Interviewer: The target is a DUF2141 domain-containing protein from an unclassified Sphingorhabdus, possibly just one domain of it: MMRYILALATIGLSVPTNAVVPPKSERGRNGADCRTSESGPAVRVDVLGLKDRRGKLILELYPENDSDFLQSDKILIAAGKPFRRVPMTTPNMGPVTMCVRAPAPGNYALVLLHDRDDNGKFGLSGDGVGFANNPKLGFRKPRAKVAGLAVGSGVRSISIVMNYRQGFGVGPIKGQAAEGQP

The starting design is a 92-residue minibinder: DENELDEEMLAGFAMTTYFAVMNGEELTEEFLKSMIKEMKKEGLPESVEELIYEFYEEAKKLGKEYKSGEISNKELDEKMEEKFKKALRKHR

The predicted pose of the binder on its target:
Amino acid sequence: MMRYILALATIGLSVPTNAVVPPKSERGRNGADCRTSESGPAVRVDVLGLKDRRGKLILELYPENDSDFLQSDKILIAAGKPFRRVPMTTPNMGPVTMCVRAPAPGNYALVLLHDRDDNGKFGLSGDGVGFANNPKLGFRKPRAKVAGLAVGSGVRSISIVMNYRQGFGVGPIKGQAAEGQP
Amino acid sequence: DENELDEEMLAGFAMTTYFAVMNGEELTEEFLKSMIKEMKKEGLPESVEELIYEFYEEAKKLGKEYKSGEISNKELDEKMEEKFKKALRKHR
């Protein structure tokens, strides 16, 4: 596992910085996975309204500001900003729950991607997207505060309803919005 | 009614394109053709299709500027919104 170390505070004791950029599958993974009996800071997400069980689900945590929300992971990591990514193969059946740790209590914005083709690329013609607070989607990304939440020292639980492209735009699937409810 | 549906189709396309740019994806001709094909299955009007082609050309320019670092994430948001609103004015 390759790590980036910023040496600004320790010039006299500098640790060599590796120049190799890790693969996307490794970026944002350090400290991202919730632990058994996770006590926080973390967000647990019930995933609702899946179109189907294909491919992978990818939960991402960002700083809650418009410049950083959905910014390149390379840029965020290089700047020492909080970014976390938790991938999961979409479960074949049953309730779907994901969890991501935050580095500290604070305000974060969350996005959930359903990469149905499992090609590592987001293609809205077939893929899905959801955000914390389940805002109605328009022509652009939600502002970070709209997709944001405060995370304390514990585990914050939320639900995200997935959106897919449909005839009138991008929104929840009719009848699928209840998937995963009791 | 008819204009609301056309505007929602244009907005859905704009959002799809916007997310592709945000993910660092190149906006190719192949991507556009695939999107148009899917939208035609849902009844894409010719007038909206013309606006989509025009919007896509602007989005490709912005995507290159964003990927190169010439514009920030915030500038991308503002410029994409401007181009979308321009397309809406032309439709109305």

Where do they meet?

Designer: Mostly at target loops, which present hydrophobic Leu70, Phe122, Leu124, Phe139 and Phe168 along with positively charged Arg140 and Lys141. A strand adds Arg165. The binder faces them mainly with helices 1, 2 and 4. All structures and binding effects here are computed estimates that experiments would have to confirm.

Interviewer: Each step is compared with the parent sequence, the best so far. What do E8P and F19L do?

Designer: They are predicted to impair binding, and no reliable pose emerges. Binder Glu8 lies against target Phe168, and binder Phe19 against target Leu70, Phe122, Phe131 and Lys141. Proline may disrupt helix 1, and leucine may underfill that aromatic patch.

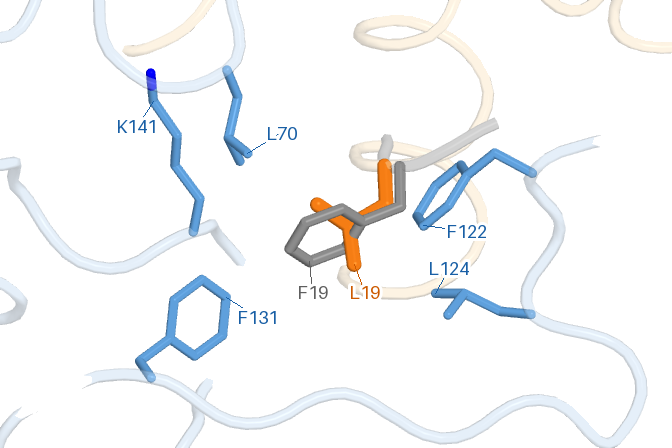
F19L near target Leu70, Phe122, Phe131 and Lys141, with the old side chain gray, the new one orange and target residues blue. Each close-up shows one of several predicted models, with close polar atoms joined by dashes; a bond that most other predictions lack is treated as absent in the text.

Interviewer: What about M15L with F84Y?

Designer: The calculation favors them, and both carry forward. Binder Leu15 keeps methionine's contacts with target Leu137, Phe139 and Val170, adds Leu124 and Arg140, and forms a backbone hydrogen bond with Phe139. Binder Tyr84 meets Phe139 as phenylalanine does. Branched leucine may fit this hydrophobic surface better, though the pairing leaves the credit uncertain.

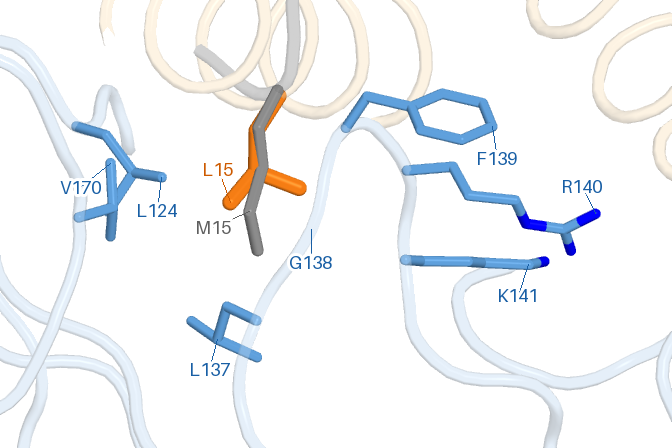
M15L among target Leu124, Leu137, Phe139, Arg140 and Val170.

Interviewer: And M35W with A59G?

Designer: This is expected to be a stronger binder, and becomes the parent sequence. In helix 2, Met35 only grazes the target, whereas Trp35 rests against target Arg165 and Phe168, plausible partners for a broad aromatic ring. Binder Ser34 gains hydrogen bonding to Arg165, while helix 1 loses contact with target Leu124. Position 59 has no lasting target contact either way.

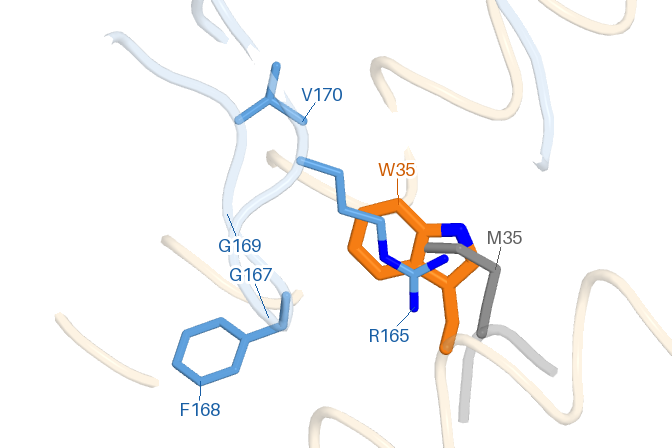
M35W near target Arg165 and Phe168, with the old binder overlaid on the new pose.

Interviewer: How do L15R and F31S fare?

Designer: By the model, this variant is far less likely to bind. The pose changes, binder Arg15 holds none of leucine's contacts, and binder Ser31 loses phenylalanine's contact with target Leu124. Both substitutions put polar groups where hydrophobic ones meet the target, which probably explains the loss.

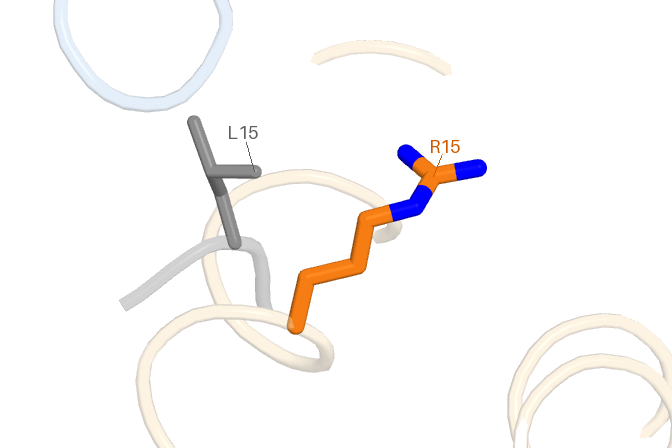
L15R, with the old binder overlaid on the new pose.

Interviewer: Take Y18W with E38K.

Designer: The pair is disfavored by the calculation. Binder Trp18 adds target Phe139 to tyrosine's contacts with Arg140 and Lys141. However, binder Lys38 brings positive charge near target Arg165, and binder Ser34 loses its hydrogen bonding there. Repulsion may outweigh the extra ring contact.

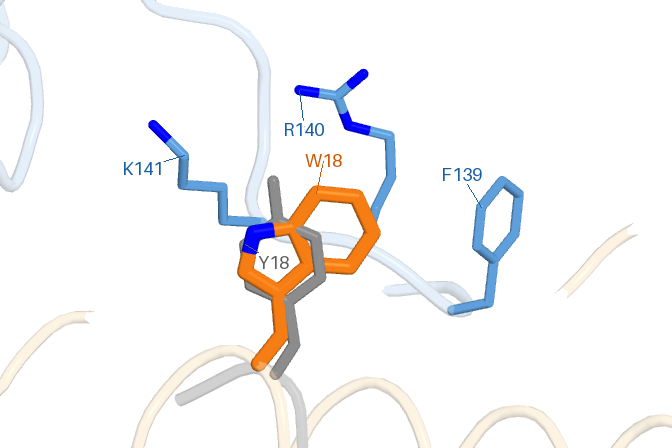
Y18W beside target Phe139, Arg140 and Lys141.

Interviewer: What happens with N73L?

Designer: It is predicted to improve binding, and it is kept. In helix 4, Asn73 hydrogen-bonds to target Lys141, while Leu73 leans against target Gln71 instead. Binder Leu15, Thr16 and Phe19 regain target Leu124, although binder Asp77 loses its salt bridge to Arg140. The benefit may come from helix 1 sitting better.

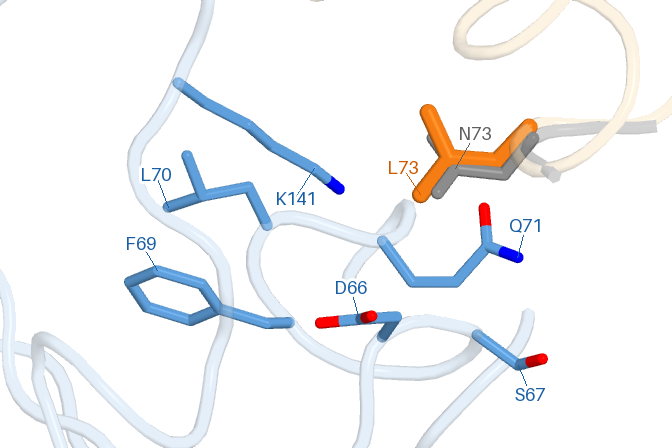
N73L near target Gln71 and Lys141.

Interviewer: And M9I with L15D?

Designer: A much weaker binder is expected, with no dependable pose. Binder Met9 contacts target Phe168, and Leu15 sits amid target Leu124, Leu137, Phe139 and Val170. Burying aspartate there should be costly, echoing the arginine variant, though isoleucine may contribute too.

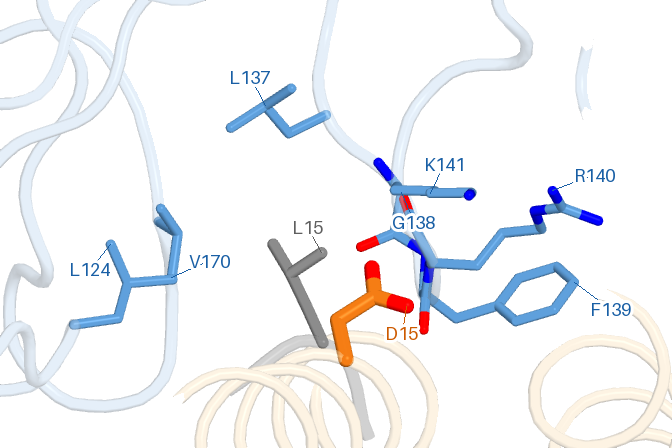
L15D, overlaid on the earlier pose, among target Leu124, Leu137, Phe139 and Val170.

Interviewer: What of G12D with S34E?

Designer: They are predicted to impair binding. Binder Asp12 forms a salt bridge with target Arg165 and a hydrogen bond to the Gly169 backbone, both beyond glycine's reach. But binder Glu34 loses serine's hydrogen bonding to Arg165, and Trp35 loses Arg165 and Phe168. The new contacts seem to come at helix 2's expense.

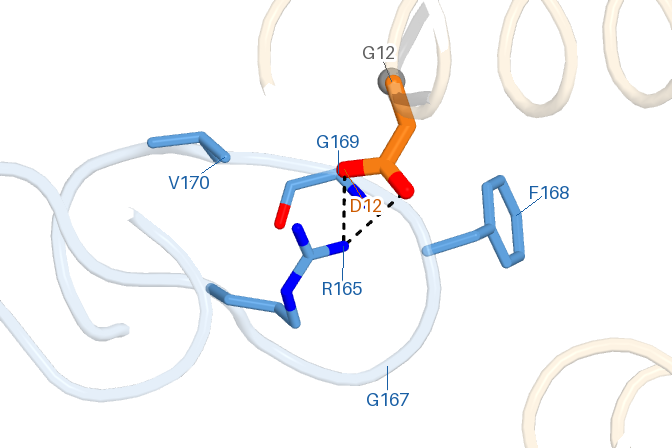
G12D beside target Arg165, Phe168 and Gly169.

Interviewer: Consider E38Q with D77W.

Designer: The calculation strongly disfavors them and yields no trustworthy pose. Binder Glu38 contacts target Gly167, and Asp77 forms a salt bridge with target Lys141. Both substitutions remove negative charge facing a positive site, and tryptophan may also crowd it.

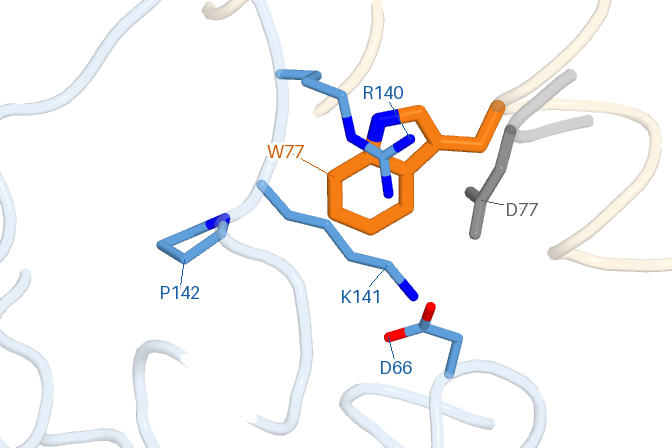
D77W, overlaid on the earlier pose, near target Arg140 and Lys141.

Interviewer: How about T16F and N23Y?

Designer: Binding is much less likely, by the model. Binder Phe16 meets target Leu124 as threonine does, and Tyr23 presses against target Leu113 and Phe122, where asparagine only brushes Phe122. Meanwhile binder Phe19 loses Leu124 and Glu8 loses target Phe168. The larger rings may nudge helix 1 out of place.

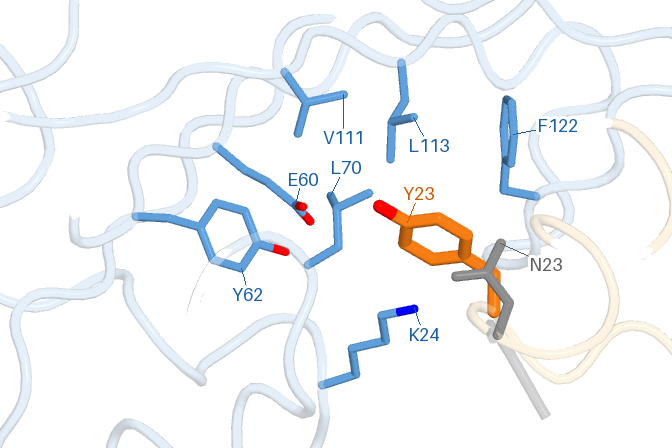
N23Y near target Leu113 and Phe122.

Interviewer: And M9V with A14I?

Designer: These are predicted to impair binding severely. Binder Val9 retains target Phe168, and Ile14 makes fuller contact with target Phe139 than alanine does. Yet binder Glu8 loses Phe168, and Ser34 and Trp35 lose contacts with target Arg165. Both new residues are beta-branched, which helices tend to dislike, but the contacts hardly explain so large a drop.

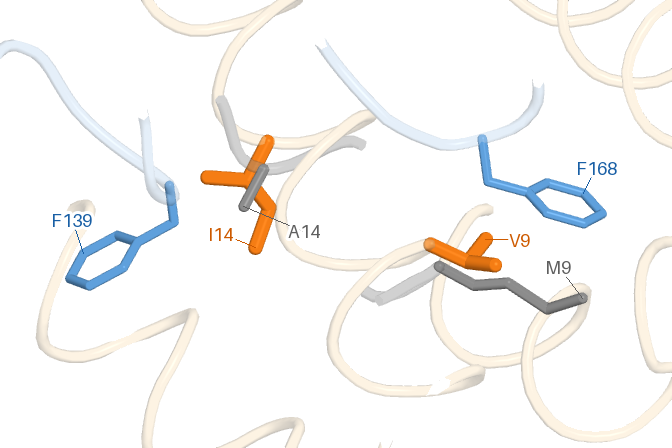
M9V and A14I with target Phe139 and Phe168.

Interviewer: What do L5F and N23S do?

Designer: Predicted binding is about unchanged, so the parent sequence stays. Binder Phe5 contacts target Phe168 as leucine does, and Ser23, like asparagine, only skims target Phe122. Each appears to preserve its predecessor's role.

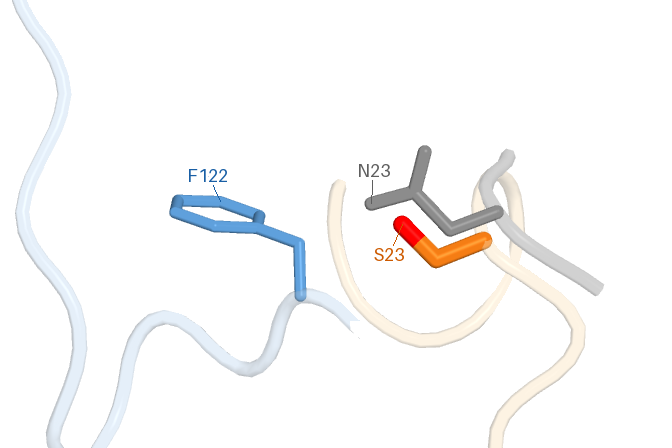
N23S beside target Phe122.

Interviewer: And T16F alone?

Designer: It is expected to be a weaker binder. Binder Phe16 reaches beyond target Leu124 to Ser125, Arg165 and Val170, but binder Leu15 loses Leu124. A ring here apparently disturbs its neighbor's fit. The drop is smaller than with N23Y included, suggesting that tyrosine adds its own cost.

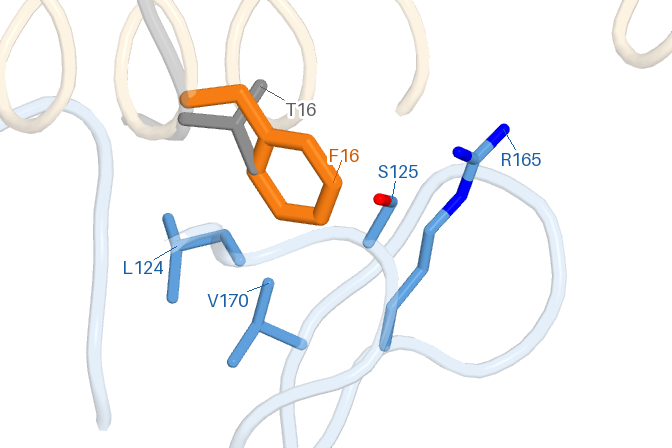
T16F among target Leu124, Ser125, Arg165 and Val170.

Interviewer: What about A11E with K74L?

Designer: The calculation favors this pair, giving a new parent sequence. Binder Glu11 lies along target Gly138 and Phe139, which alanine scarcely reaches. Leu74 contacts target Asp66, whereas lysine only grazes Ser67. Binder Asp77 regains its salt bridge with Arg140, though Phe19 loses target Phe131. A more negative binder may suit this positive site, but neither substitution is isolated.

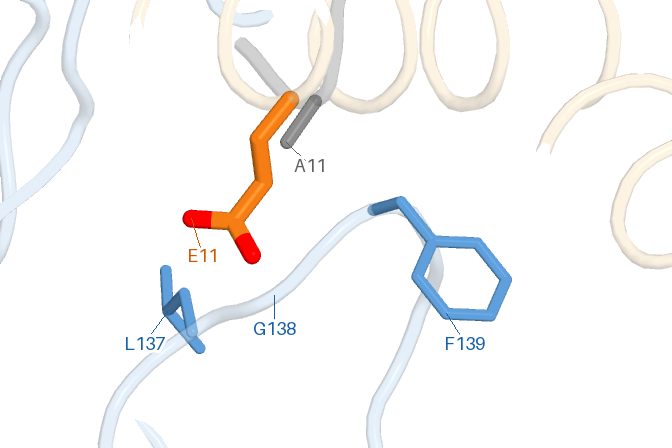
A11E beside target Leu137, Gly138 and Phe139.

Interviewer: How do M9F and N23Y fare?

Designer: A far weaker binder is expected. In this parent sequence, Asn23 hydrogen-bonds to the backbone of target Phe122, and tyrosine trades that bond for side-chain contact. Binder Phe9 keeps target Phe168, but the pose shifts, with binder Glu8 losing Phe168 and Phe19 losing target Lys141. Added bulk again seems to unseat helix 1.

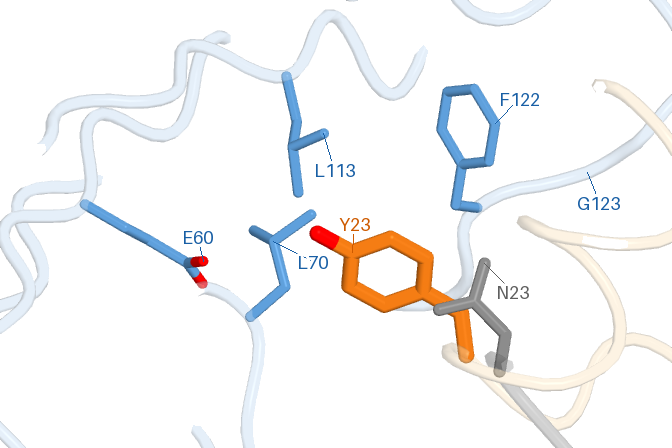
N23Y near target Leu70, Leu113 and Phe122.

Interviewer: And G12D with T16F?

Designer: The model makes binding far less likely and finds no convincing pose. Binder Gly12 and Thr16 sit a helical turn apart, lightly touching target Phe168 and Leu124 respectively. Enlarging both may leave helix 1 too little room.

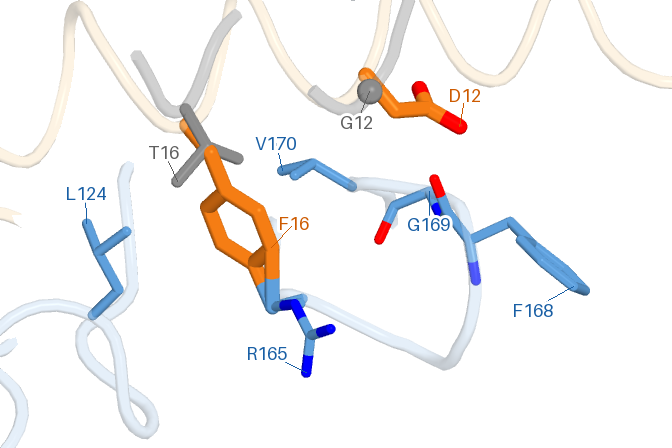
T16F and G12D near target Leu124, Arg165, Phe168 and Val170.

Interviewer: What about G12D with N23Y?

Designer: They are strongly disfavored by the calculation, again without a reliable pose. Aspartate adds bulk and charge near target Phe168, and tyrosine removes the amide that bonds to target Phe122. Their separate shares are unknown.

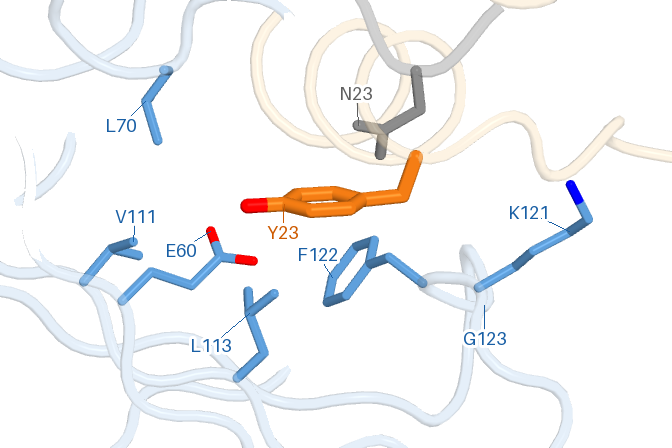
N23Y near target Leu113, Phe122 and Gly123.

Interviewer: Which design comes out best overall?

Designer: The one carrying A11E, M15L, M35W, A59G, N73L, K74L and F84Y. It has a confidently modelled interface and is expected to be a much stronger binder than the starting design: DENELDEEMLEGFALTTYFAVMNGEELTEEFLKSWIKEMKKEGLPESVEELIYEFYEEGKKLGKEYKSGEISLLELDEKMEEKYKKALRKHR

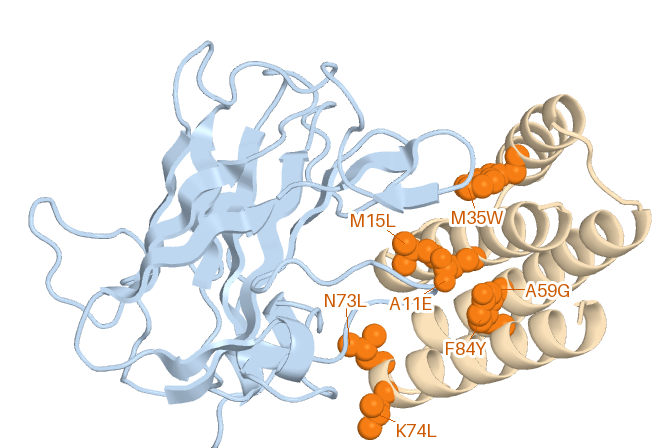
The whole final complex, with the target pale blue, the binder pale orange and side chains that differ from the start as orange spheres.

Interviewer: So what does this target want from a binder?

Designer: The predictions favor a hydrophobic helix 1, with binder Leu15 among target Leu124, Leu137, Phe139 and Val170, and aromatic Phe19 against Phe122. Binder Leu5, Met9 and Trp35 cover target Phe168, while Glu11 and Tyr84 meet Phe139. In helix 4, the model prefers leucines at 73 and 74, with acidic Asp77 and Glu81 facing target Arg140, Lys141 and Arg143.

The predictions also favor glycine at binder position 12, threonine at 16 and a small polar residue at 23. Avoid a ring at 16 and, judging from paired substitutions, charge at 15, tyrosine at 23, proline in helix 1 and positive charge near target Arg165. A new contact is a poor bargain when it dislodges those around it.